The starting design was a 117-residue nanobody, modelled against the UPF0102 protein HYW15_00700 from the Parcubacteria group.

Target sequence: MKTQKQVVGNIGEDLASMFLMKHGFKVIERNYRKKWGEIDIVAEKEGVLHFVEVKAISNPNFRPEDAMRAWKKQRLSRAIRTYLLDHKIPDETDFRIDIAAVFLDFLHKKARIRMLENVNL

Starting nanobody: EVQLVESGGGLVQPGGSLTLSCAASGFAVSENDMAWYRQAPGKKRELVAFIDDRGYINYMDSVKGRFTISRDNAKNSVYLQMNSLRAEDTAVYYCAALFLSTYMLSWGQGTLVTVSS

A model of the two together, with the target as the first chain:
């Protein structure tokens, strides 16, 4: 039986992609996966790469700032390095990491997105 | 208060047509992005059709040429015309509104479309 988290993950990525595009981003790739890590959305705005982590949240008390634990940061960093290598992008190319926190309220049939931009690893 | 009420679902034979309606209140459909999503049992929810506040429209590949999204600003409503229906179109269809200034999305209760012999 699927959990609410599994069901809502697709909505979260779709919402994040639409909000990014409406804010001037070009969505390059979704769900870039390696066994050592993954990137939910790869986007570009004004010549700068953005790696976006999408977090679907059902608990209203969860703080989006807590979405990125140290071990997850390490896995994301490895996936980013692999992405840059795969696409022959220079190692010192500037990029940013963003979190798209998607708060889901099934009772009221609402979702809210909070973007935490330029998160440091 | 934001409300979205879908209607027009039902049982239809393959090759048939249905028109879904979404009546919106609490906001103007002309000022926001509107979308139709669908979810079949055991499957991921998927974006079917999208119309932005400027009138740009996009469809998922499998429905292009068969489905048409439109809106009527005077009636504050959005429609999905579904033609040449197939069994794989069986799903609950949800109308959704995307509010970019507040980073909010709302959806309705859904309307069931069943395509079956």
């Amino acid at each position: 039986m699927k959990t609410q988290k599994q069901v809502v993950g697709n909505i979260g990525e779709d919402l994040a992609s639409m909000f990014l595009m409406k804010h001037g981003f070009k969505v390059i790739e979704r769900n870039y996966r390696k066994k050592w890590g993954e990137i939910d959305i790869v986007a570009e705005k004004e010549g700068v790469l953005h790696f976006v982590e999408v977090k679907a949240i059902s608990n209203p008390n969860f703080r989006p700032e807590d979405a990125m634990r140290a071990w997850k940061k390490q896995r994301l960093s490895r996936a980013i390095r692999t992405y840059l290598l795969d696409h022959k992008i220079p190692d010192e190319t500037d990029f940013r990491i963003d979190i798209a926190a998607v708060f889901l309220d099934f009772l009221h049939k609402k979702a809210r997105i909070r973007m935490l931009e330029n998160v440091n690893l | 208060e934001v409300q979205l009420v879908e209607s027009g679902g039902g049982l239809v034979q393959p090759g048939g047509s249905l028109t879904l309606s979404c009546a919106a209140s609490g906001f103007a459909v002309s000022e926001n992005d509107m979308a139709w999503y669908r979810q079949a049992p055991g499957k991921k929810r998927e974006l079917v059709a999208f119309i932005d506040d400027r009138g740009y429209i996009n469809y998922m590949d499998s429905v292009k040429g068969r489905f048409t999204i439109s809106r009527d600003n005077a009636k504050n409503s959005v429609y999905l015309q579904m033609n040449s229906l197939r069994a794989e179109d069986t799903a609950v269809y949800y109308c959704a509104a995307l509010f970019l200034s507040t980073y909010m999305l709302s959806w309705g209760q859904g309307t069931l479309v069943t395509v079956s012999s």

All structures and effects on binding given here came from computation, and none was measured. Residues are numbered sequentially along each chain, not by an antibody scheme.

The nanobody lay along a target strand, with backbone hydrogen bonds joining its CDR3 residues Y103 and L105 and framework W107 to target I113, A111 and K109, respectively. Binder F50, L98, Y103 and L105 covered a hydrophobic helical patch formed by target L15, M18 and F19. Nearby, binder D33 in CDR1 and D52 and D53 in CDR2 made salt bridges with target K22.

The first mutant combined D53W and L100S. Both original residues touched target K22, the aspartate through its charge and the CDR3 leucine through nonpolar contact. The pair was predicted to diminish binding and was not kept. No reliable pose emerged, so it could only be inferred that removing both partners of the lysine was costly.

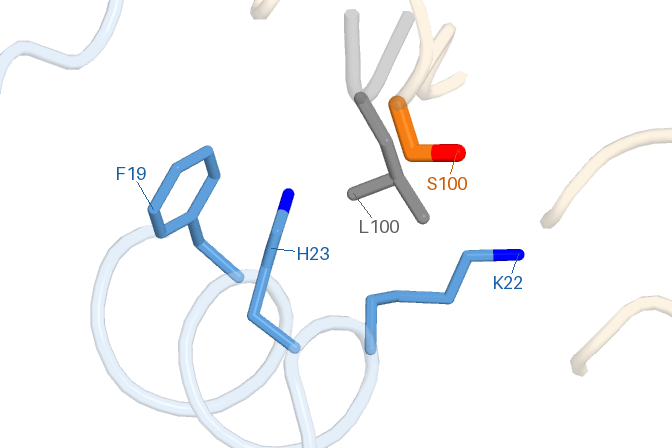
Binder L100S near target F19, K22 and H23, with the old side chain in gray, the new one in orange and target residues in blue. The close-ups each come from a single predicted structure, whose polar contacts are dashed; some don't hold up in repeat predictions, and the text doesn't count them.

L98F and Y103R were then made in the starting CDR3. L98 had rested against target M18, and Y103 against target F19, H23 and I113. The modelled interaction got stronger, and this became the best design so far. F98 reached target L15 as well as M18, while R103 gave up target H23 but kept the other contacts and the backbone bond. Framework Y37 also gained a hydrogen bond to target D14. Fuller coverage of the helix by the phenyl ring was a plausible cause, although neither mutation was tested alone.

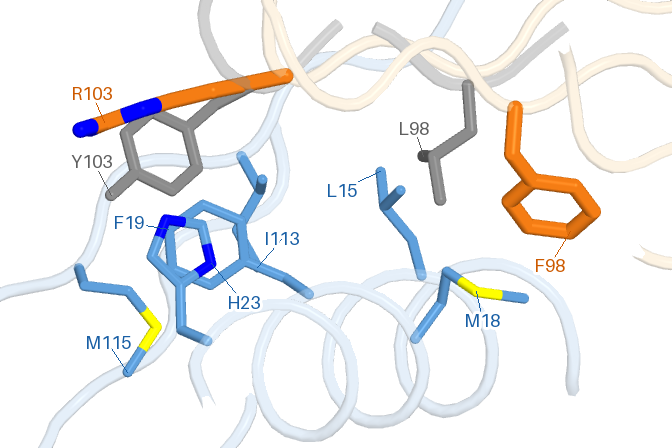
Binder L98F and Y103R with target L15, M18, F19, H23 and I113.

R103M and L105E altered two strand-pairing residues, whose side chains had lain against target F19 and I113 and against target L15, respectively. The mutant was predicted to diminish binding greatly and was dropped. Its placement was uncertain, but a carboxylate would probably be poorly solvated beside the target leucine.

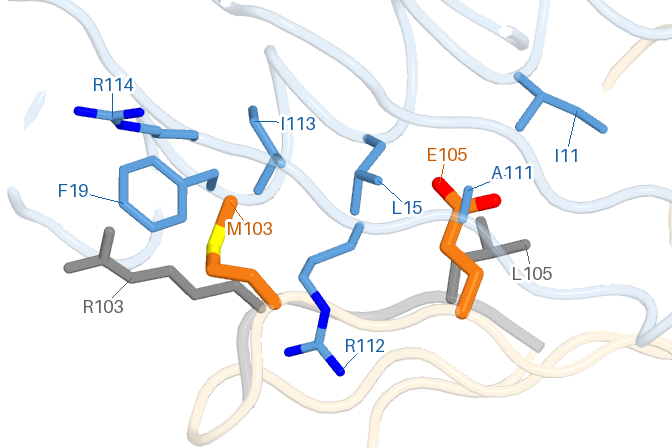
Binder R103M and L105E laid onto the earlier pose, near target L15, F19, A111 and I113.

R103H and L105H put histidines at the same sites, facing target F19, I113 and L15. The modelled interaction got much weaker, with no dependable pose, so R103 and L105 stayed. A polar ring may replace leucine poorly on this patch, though position 103 could have shared the blame.

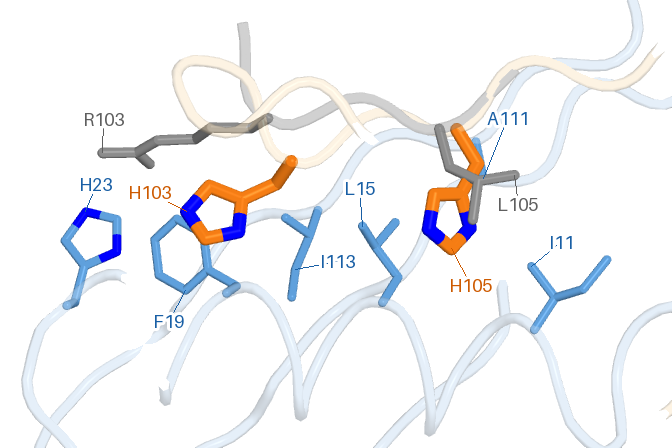
Binder R103H and L105H overlaid on the earlier pose, near target L15, F19, H23 and I113.

D33E lengthened by one methylene the CDR1 side chain that formed a salt bridge with target K22. This alone was predicted to diminish binding sharply, and D33 was retained. The mutant could not be placed with confidence. Since the charge was unchanged, the site seemed to depend on the shorter reach of aspartate.

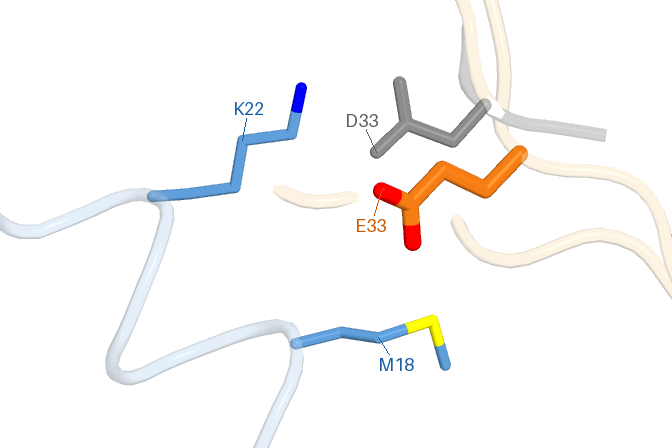
Binder D33E beside target M18 and K22.

F50Y and L105F enlarged the residues touching target M18 and L15, respectively. The modelled interaction got weaker, and both were discarded. Y50 still met target M18, and F105 kept its contacts and added target I113, but the bond between binder Y37 and target D14 disappeared. The extra bulk may have disturbed that neighboring interaction.

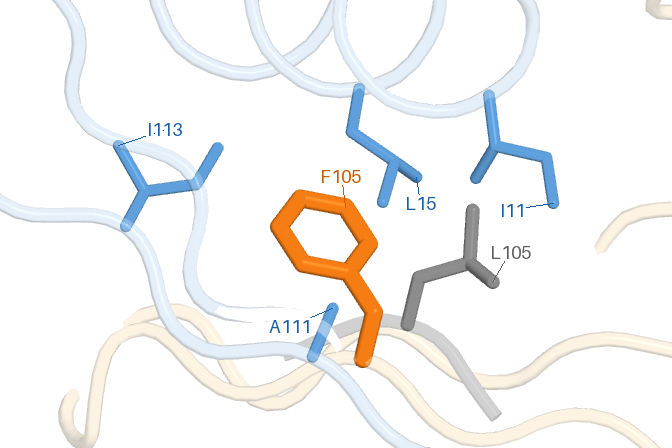
Binder L105F among target I11, L15, A111 and I113.

S106D introduced an acid where the CDR3 serine only grazed target K109 and K110. It was predicted to diminish binding greatly and was not kept. Two nearby lysines might have been expected to welcome the charge, and there was no trustworthy pose to explain why they did not.

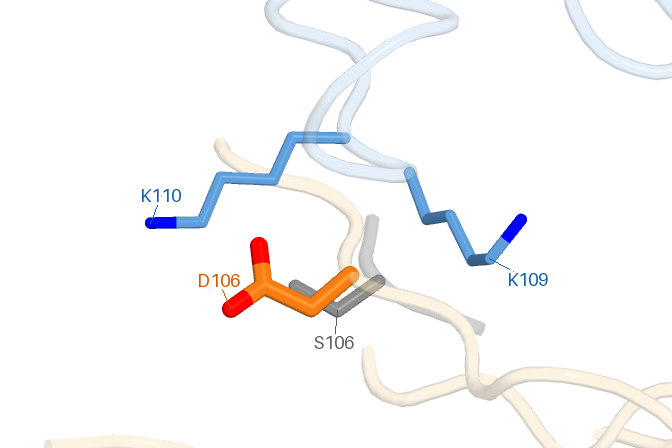
Binder S106D next to target K109 and K110.

D53Y and F98R replaced an acid paired with target K22 and the ring covering target L15 and M18. The modelled interaction became far weaker, and the mutant was set aside. Its pose was unresolved. Arginine probably suited the hydrophobic patch badly, and the lost salt bridge may have added to the cost.

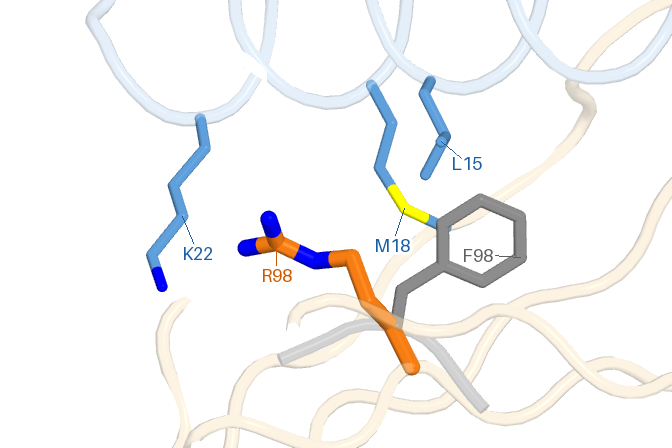
Binder F98R near target L15, M18 and K22.

R103Y restored tyrosine where arginine touched target F19 and I113, and M104D replaced a methionine lying along target K110 and R112. Together they were predicted to diminish binding, and neither was kept. Y103 made a hydrogen bond to target H23 and D104 a salt bridge with target R112, but side-chain packing against target I113, K110 and R112 was lost. The new polar bonds may not have repaid that loss and the cost of shedding water.

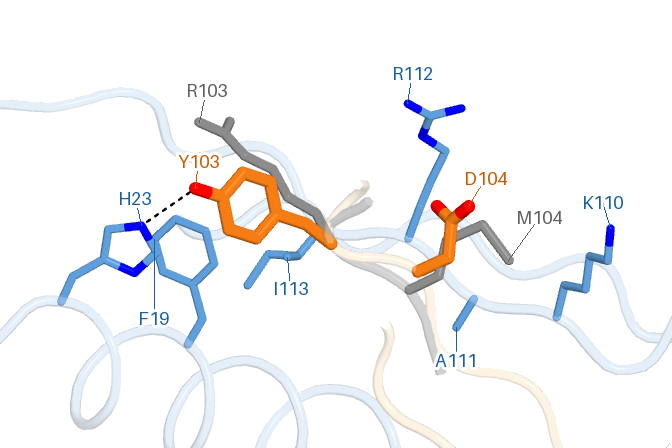
Binder R103Y and M104D with target F19, H23, K110, R112 and I113.

F99I and T102D came next, both in CDR3. F99 had no persistent contact with the target, while T102 made a backbone hydrogen bond with target R112. The pair was predicted to boost binding and was carried forward. I99 likewise found no steady partner and D102 only brushed target R112, but binder S106 gained a hydrogen bond to the backbone of target K109. A small adjustment of the loop, or attraction between the acid and the arginine, may have helped.

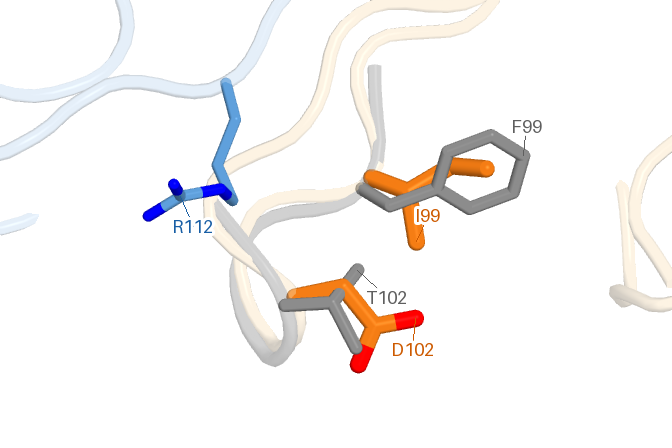
Binder F99I and T102D with target R112.

V29F in CDR1 and S101A in CDR3 changed two residues that lacked any lasting contact with the target. The modelled interaction got stronger, making this the best design so far. Neither new residue engaged the target steadily, so the contacts did not explain the gain. An effect on loop shape was possible.

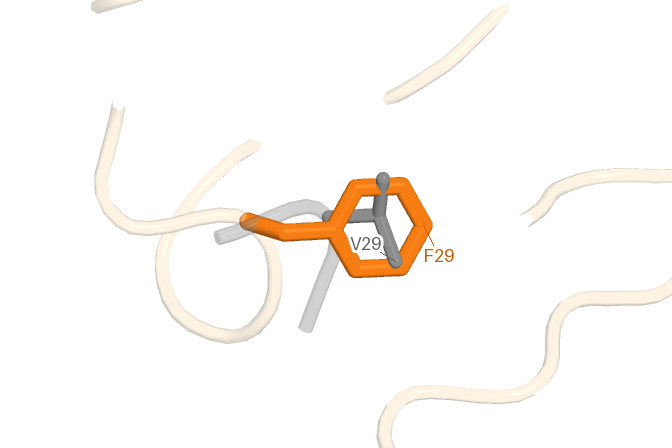
Binder V29F, with no target residue close enough to draw.

F98N and R103Y replaced the ring that now touched target D14, L15 and M18 and the arginine resting on target F19. The mutant was predicted to diminish binding greatly and was rejected. No clear pose was found. Tyrosine at 103 had allowed a defined pose before, which cast more suspicion on the small, polar asparagine.

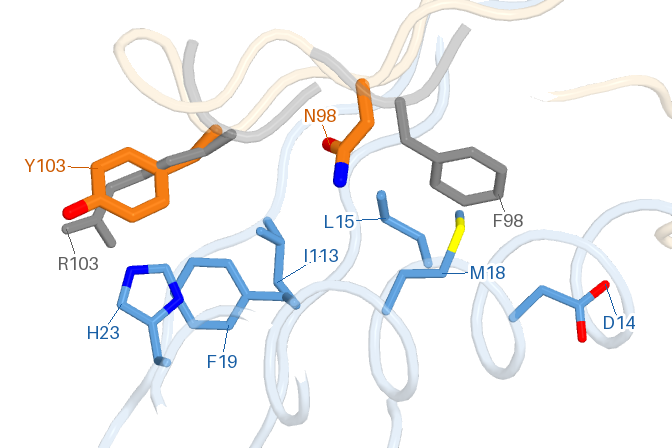
Binder F98N and R103Y near target D14, L15, M18 and F19.

D102G removed the side chain from a residue that, in the best design so far, made a backbone hydrogen bond with target R112. It was predicted to boost binding and was kept. The pose shifted, leaving G102 in light contact with target L15, M18, F19, K22 and I113. Binder Y37 gained contact with target I11, and binder R103 a hydrogen bond to target H23, while binder D53 and L100 let go of target K22. Glycine's small size and backbone freedom probably let the loop settle differently against the helix.

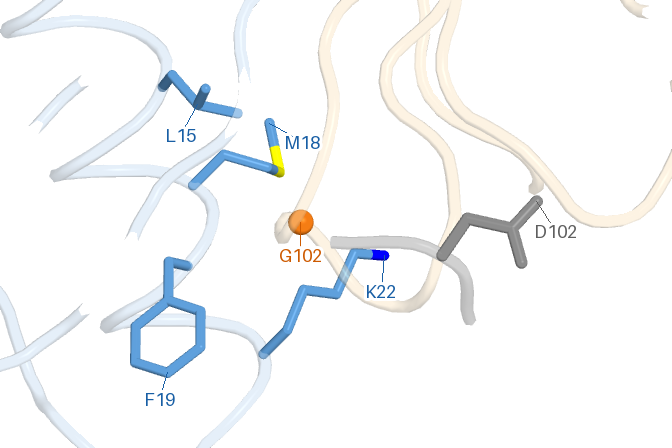
Binder D102G near target L15, M18, F19 and K22, with the old binder laid onto the new pose.

G102T and R103Y returned two positions to their starting residues. G102 had skimmed the helix, and R103 had touched target F19 and hydrogen-bonded to target H23. The modelled interaction got much weaker, so glycine and arginine stayed. T102 regained the backbone bond with target R112, and Y103 met target F19 and I113 but not H23. Binder L100 returned to target K22, and binder R45 replaced Y37 against target I11. The interface appeared to have slipped back toward its starting arrangement.

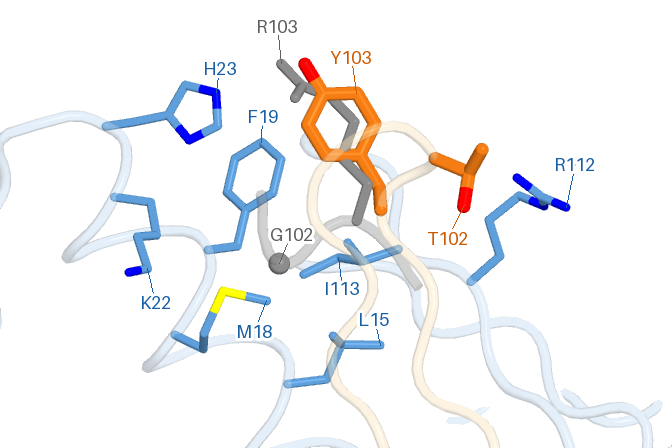
Binder G102T and R103Y with target F19, H23, R112 and I113.

F98I and S106V placed branched aliphatic residues where the ring covered target D14, L15 and M18 and the serine lightly touched target K109 and K110. Predicted binding was essentially unchanged, and the best design so far stood. I98 held only target M18, and V106 remained peripheral. Framework K44 reached target G9, and framework L47 reached target D14 and M18, while binder R103 lost its bond to target H23 and binder L105 its contact with target I11. The framework gains may have offset the losses in CDR3.

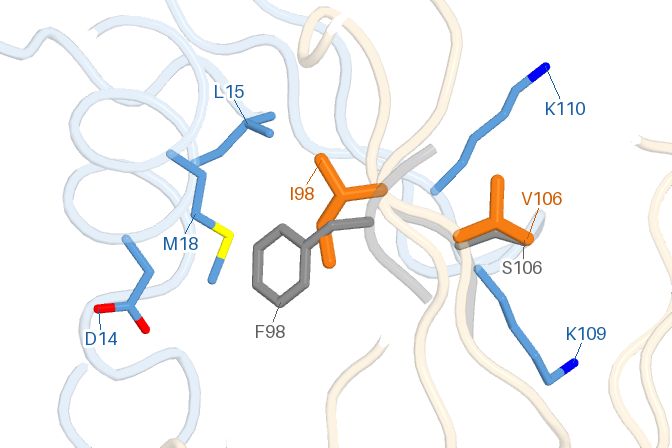
Binder F98I and S106V with target D14, L15, M18, K109 and K110.

G102I and S106R enlarged two residues in glancing contact with the target, one mainly at the helix and one at target K109 and K110. The pair was predicted to diminish binding and was dropped. In a shifted pose, R106 bonded to the backbone of target K109 and lay against target K110, and binder L100 met target M18, F19 and K22. However, I102 had no stable contact, and binder R103 lost its bond to target H23. Isoleucine may have prevented the loop arrangement that glycine allowed.

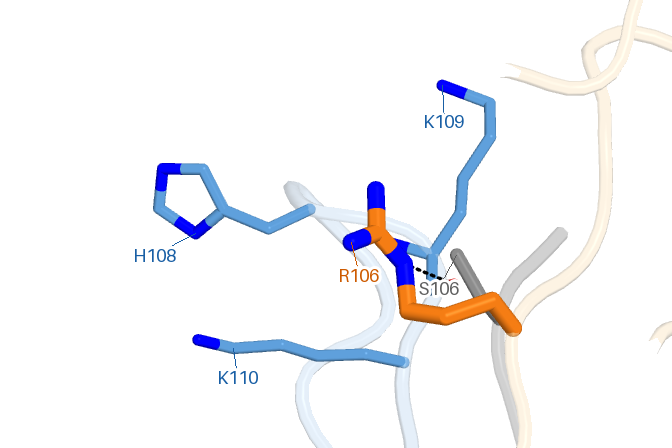
Binder S106R beside target H108, K109 and K110.

A101S added a hydroxyl at the fringe of target F19, K22 and H23, and S106G removed a side chain just within reach of target K109 and K110. The modelled interaction got far weaker, and neither was adopted. With no reliable pose the cause was uncertain, but glycine between binder L105 and W107 could have loosened the pairing strand.

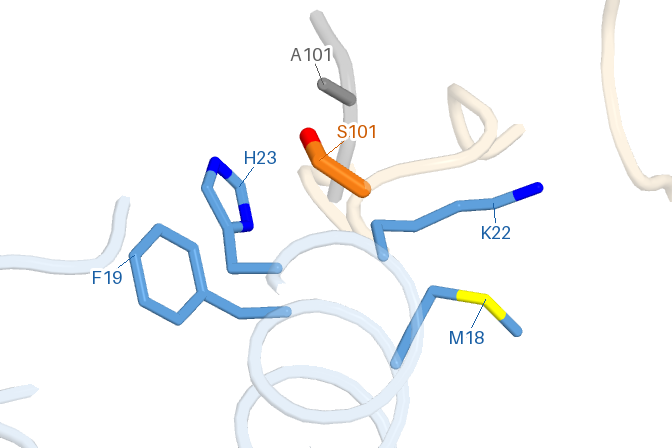
Binder A101S superimposed on the earlier pose, near target M18, F19, K22 and H23.

F98G removed the ring that covered target D14, L15 and M18. This single mutation was predicted to diminish binding greatly and was not kept. The model gave no settled pose. Glycine probably left the hydrophobic patch uncovered, and may also have made CDR3 too flexible.

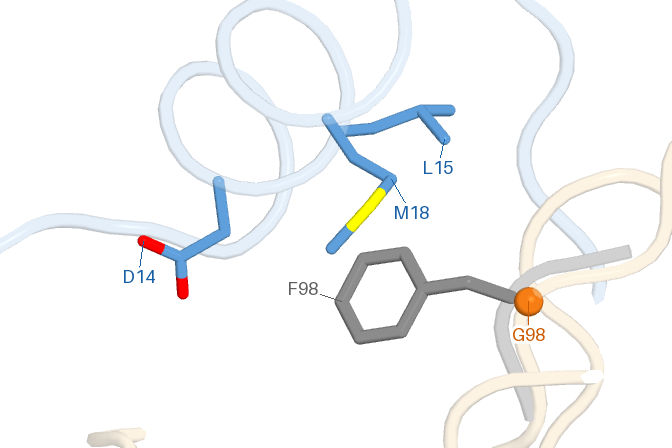
Binder F98G laid onto the earlier pose, beside target D14, L15 and M18.

The best design overall was the one reached with D102G. It differed from the start by V29F, L98F, F99I, S101A, T102G and Y103R, had a confidently modelled interface, and was predicted to bind far more strongly.

Final nanobody: EVQLVESGGGLVQPGGSLTLSCAASGFAFSENDMAWYRQAPGKKRELVAFIDDRGYINYMDSVKGRFTISRDNAKNSVYLQMNSLRAEDTAVYYCAAFILAGRMLSWGQGTLVTVSS

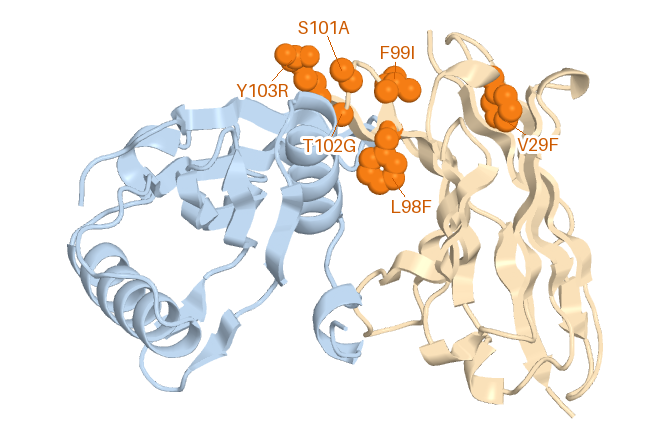
The whole final complex, with the target in pale blue, the binder in pale orange and side chains that differ from the start as orange spheres.

Overall, the predictions favored a binder that paired with the target strand while covering the neighboring helix. Binder positions 103, 105 and 107 supplied the backbone bonds. Their side chains in the best design were an arginine spanning target F19 and H23, a leucine against target I11 and L15, and a tryptophan, never varied, against target I11, F106, K109 and K110. Between them, binder M104 lay along target R112.

On the helix, the predictions favored a sizeable hydrophobic residue at binder position 98: phenylalanine, or isoleucine when accompanied by S106V. Binder F50 added cover for target M18, binder Y37 bonded to target D14, and a short acid at binder position 33 paired with target K22. Glycine was preferred at binder position 102.

The clearest things to avoid, each shown by a single mutation, were glutamate at binder position 33, glycine at 98 and aspartate at 106. Polar or charged residues at binder positions 98 and 105 were also disfavored, though only tested alongside other mutations. An added salt bridge or hydrogen bond did not ensure stronger predicted binding when existing contacts were lost in exchange.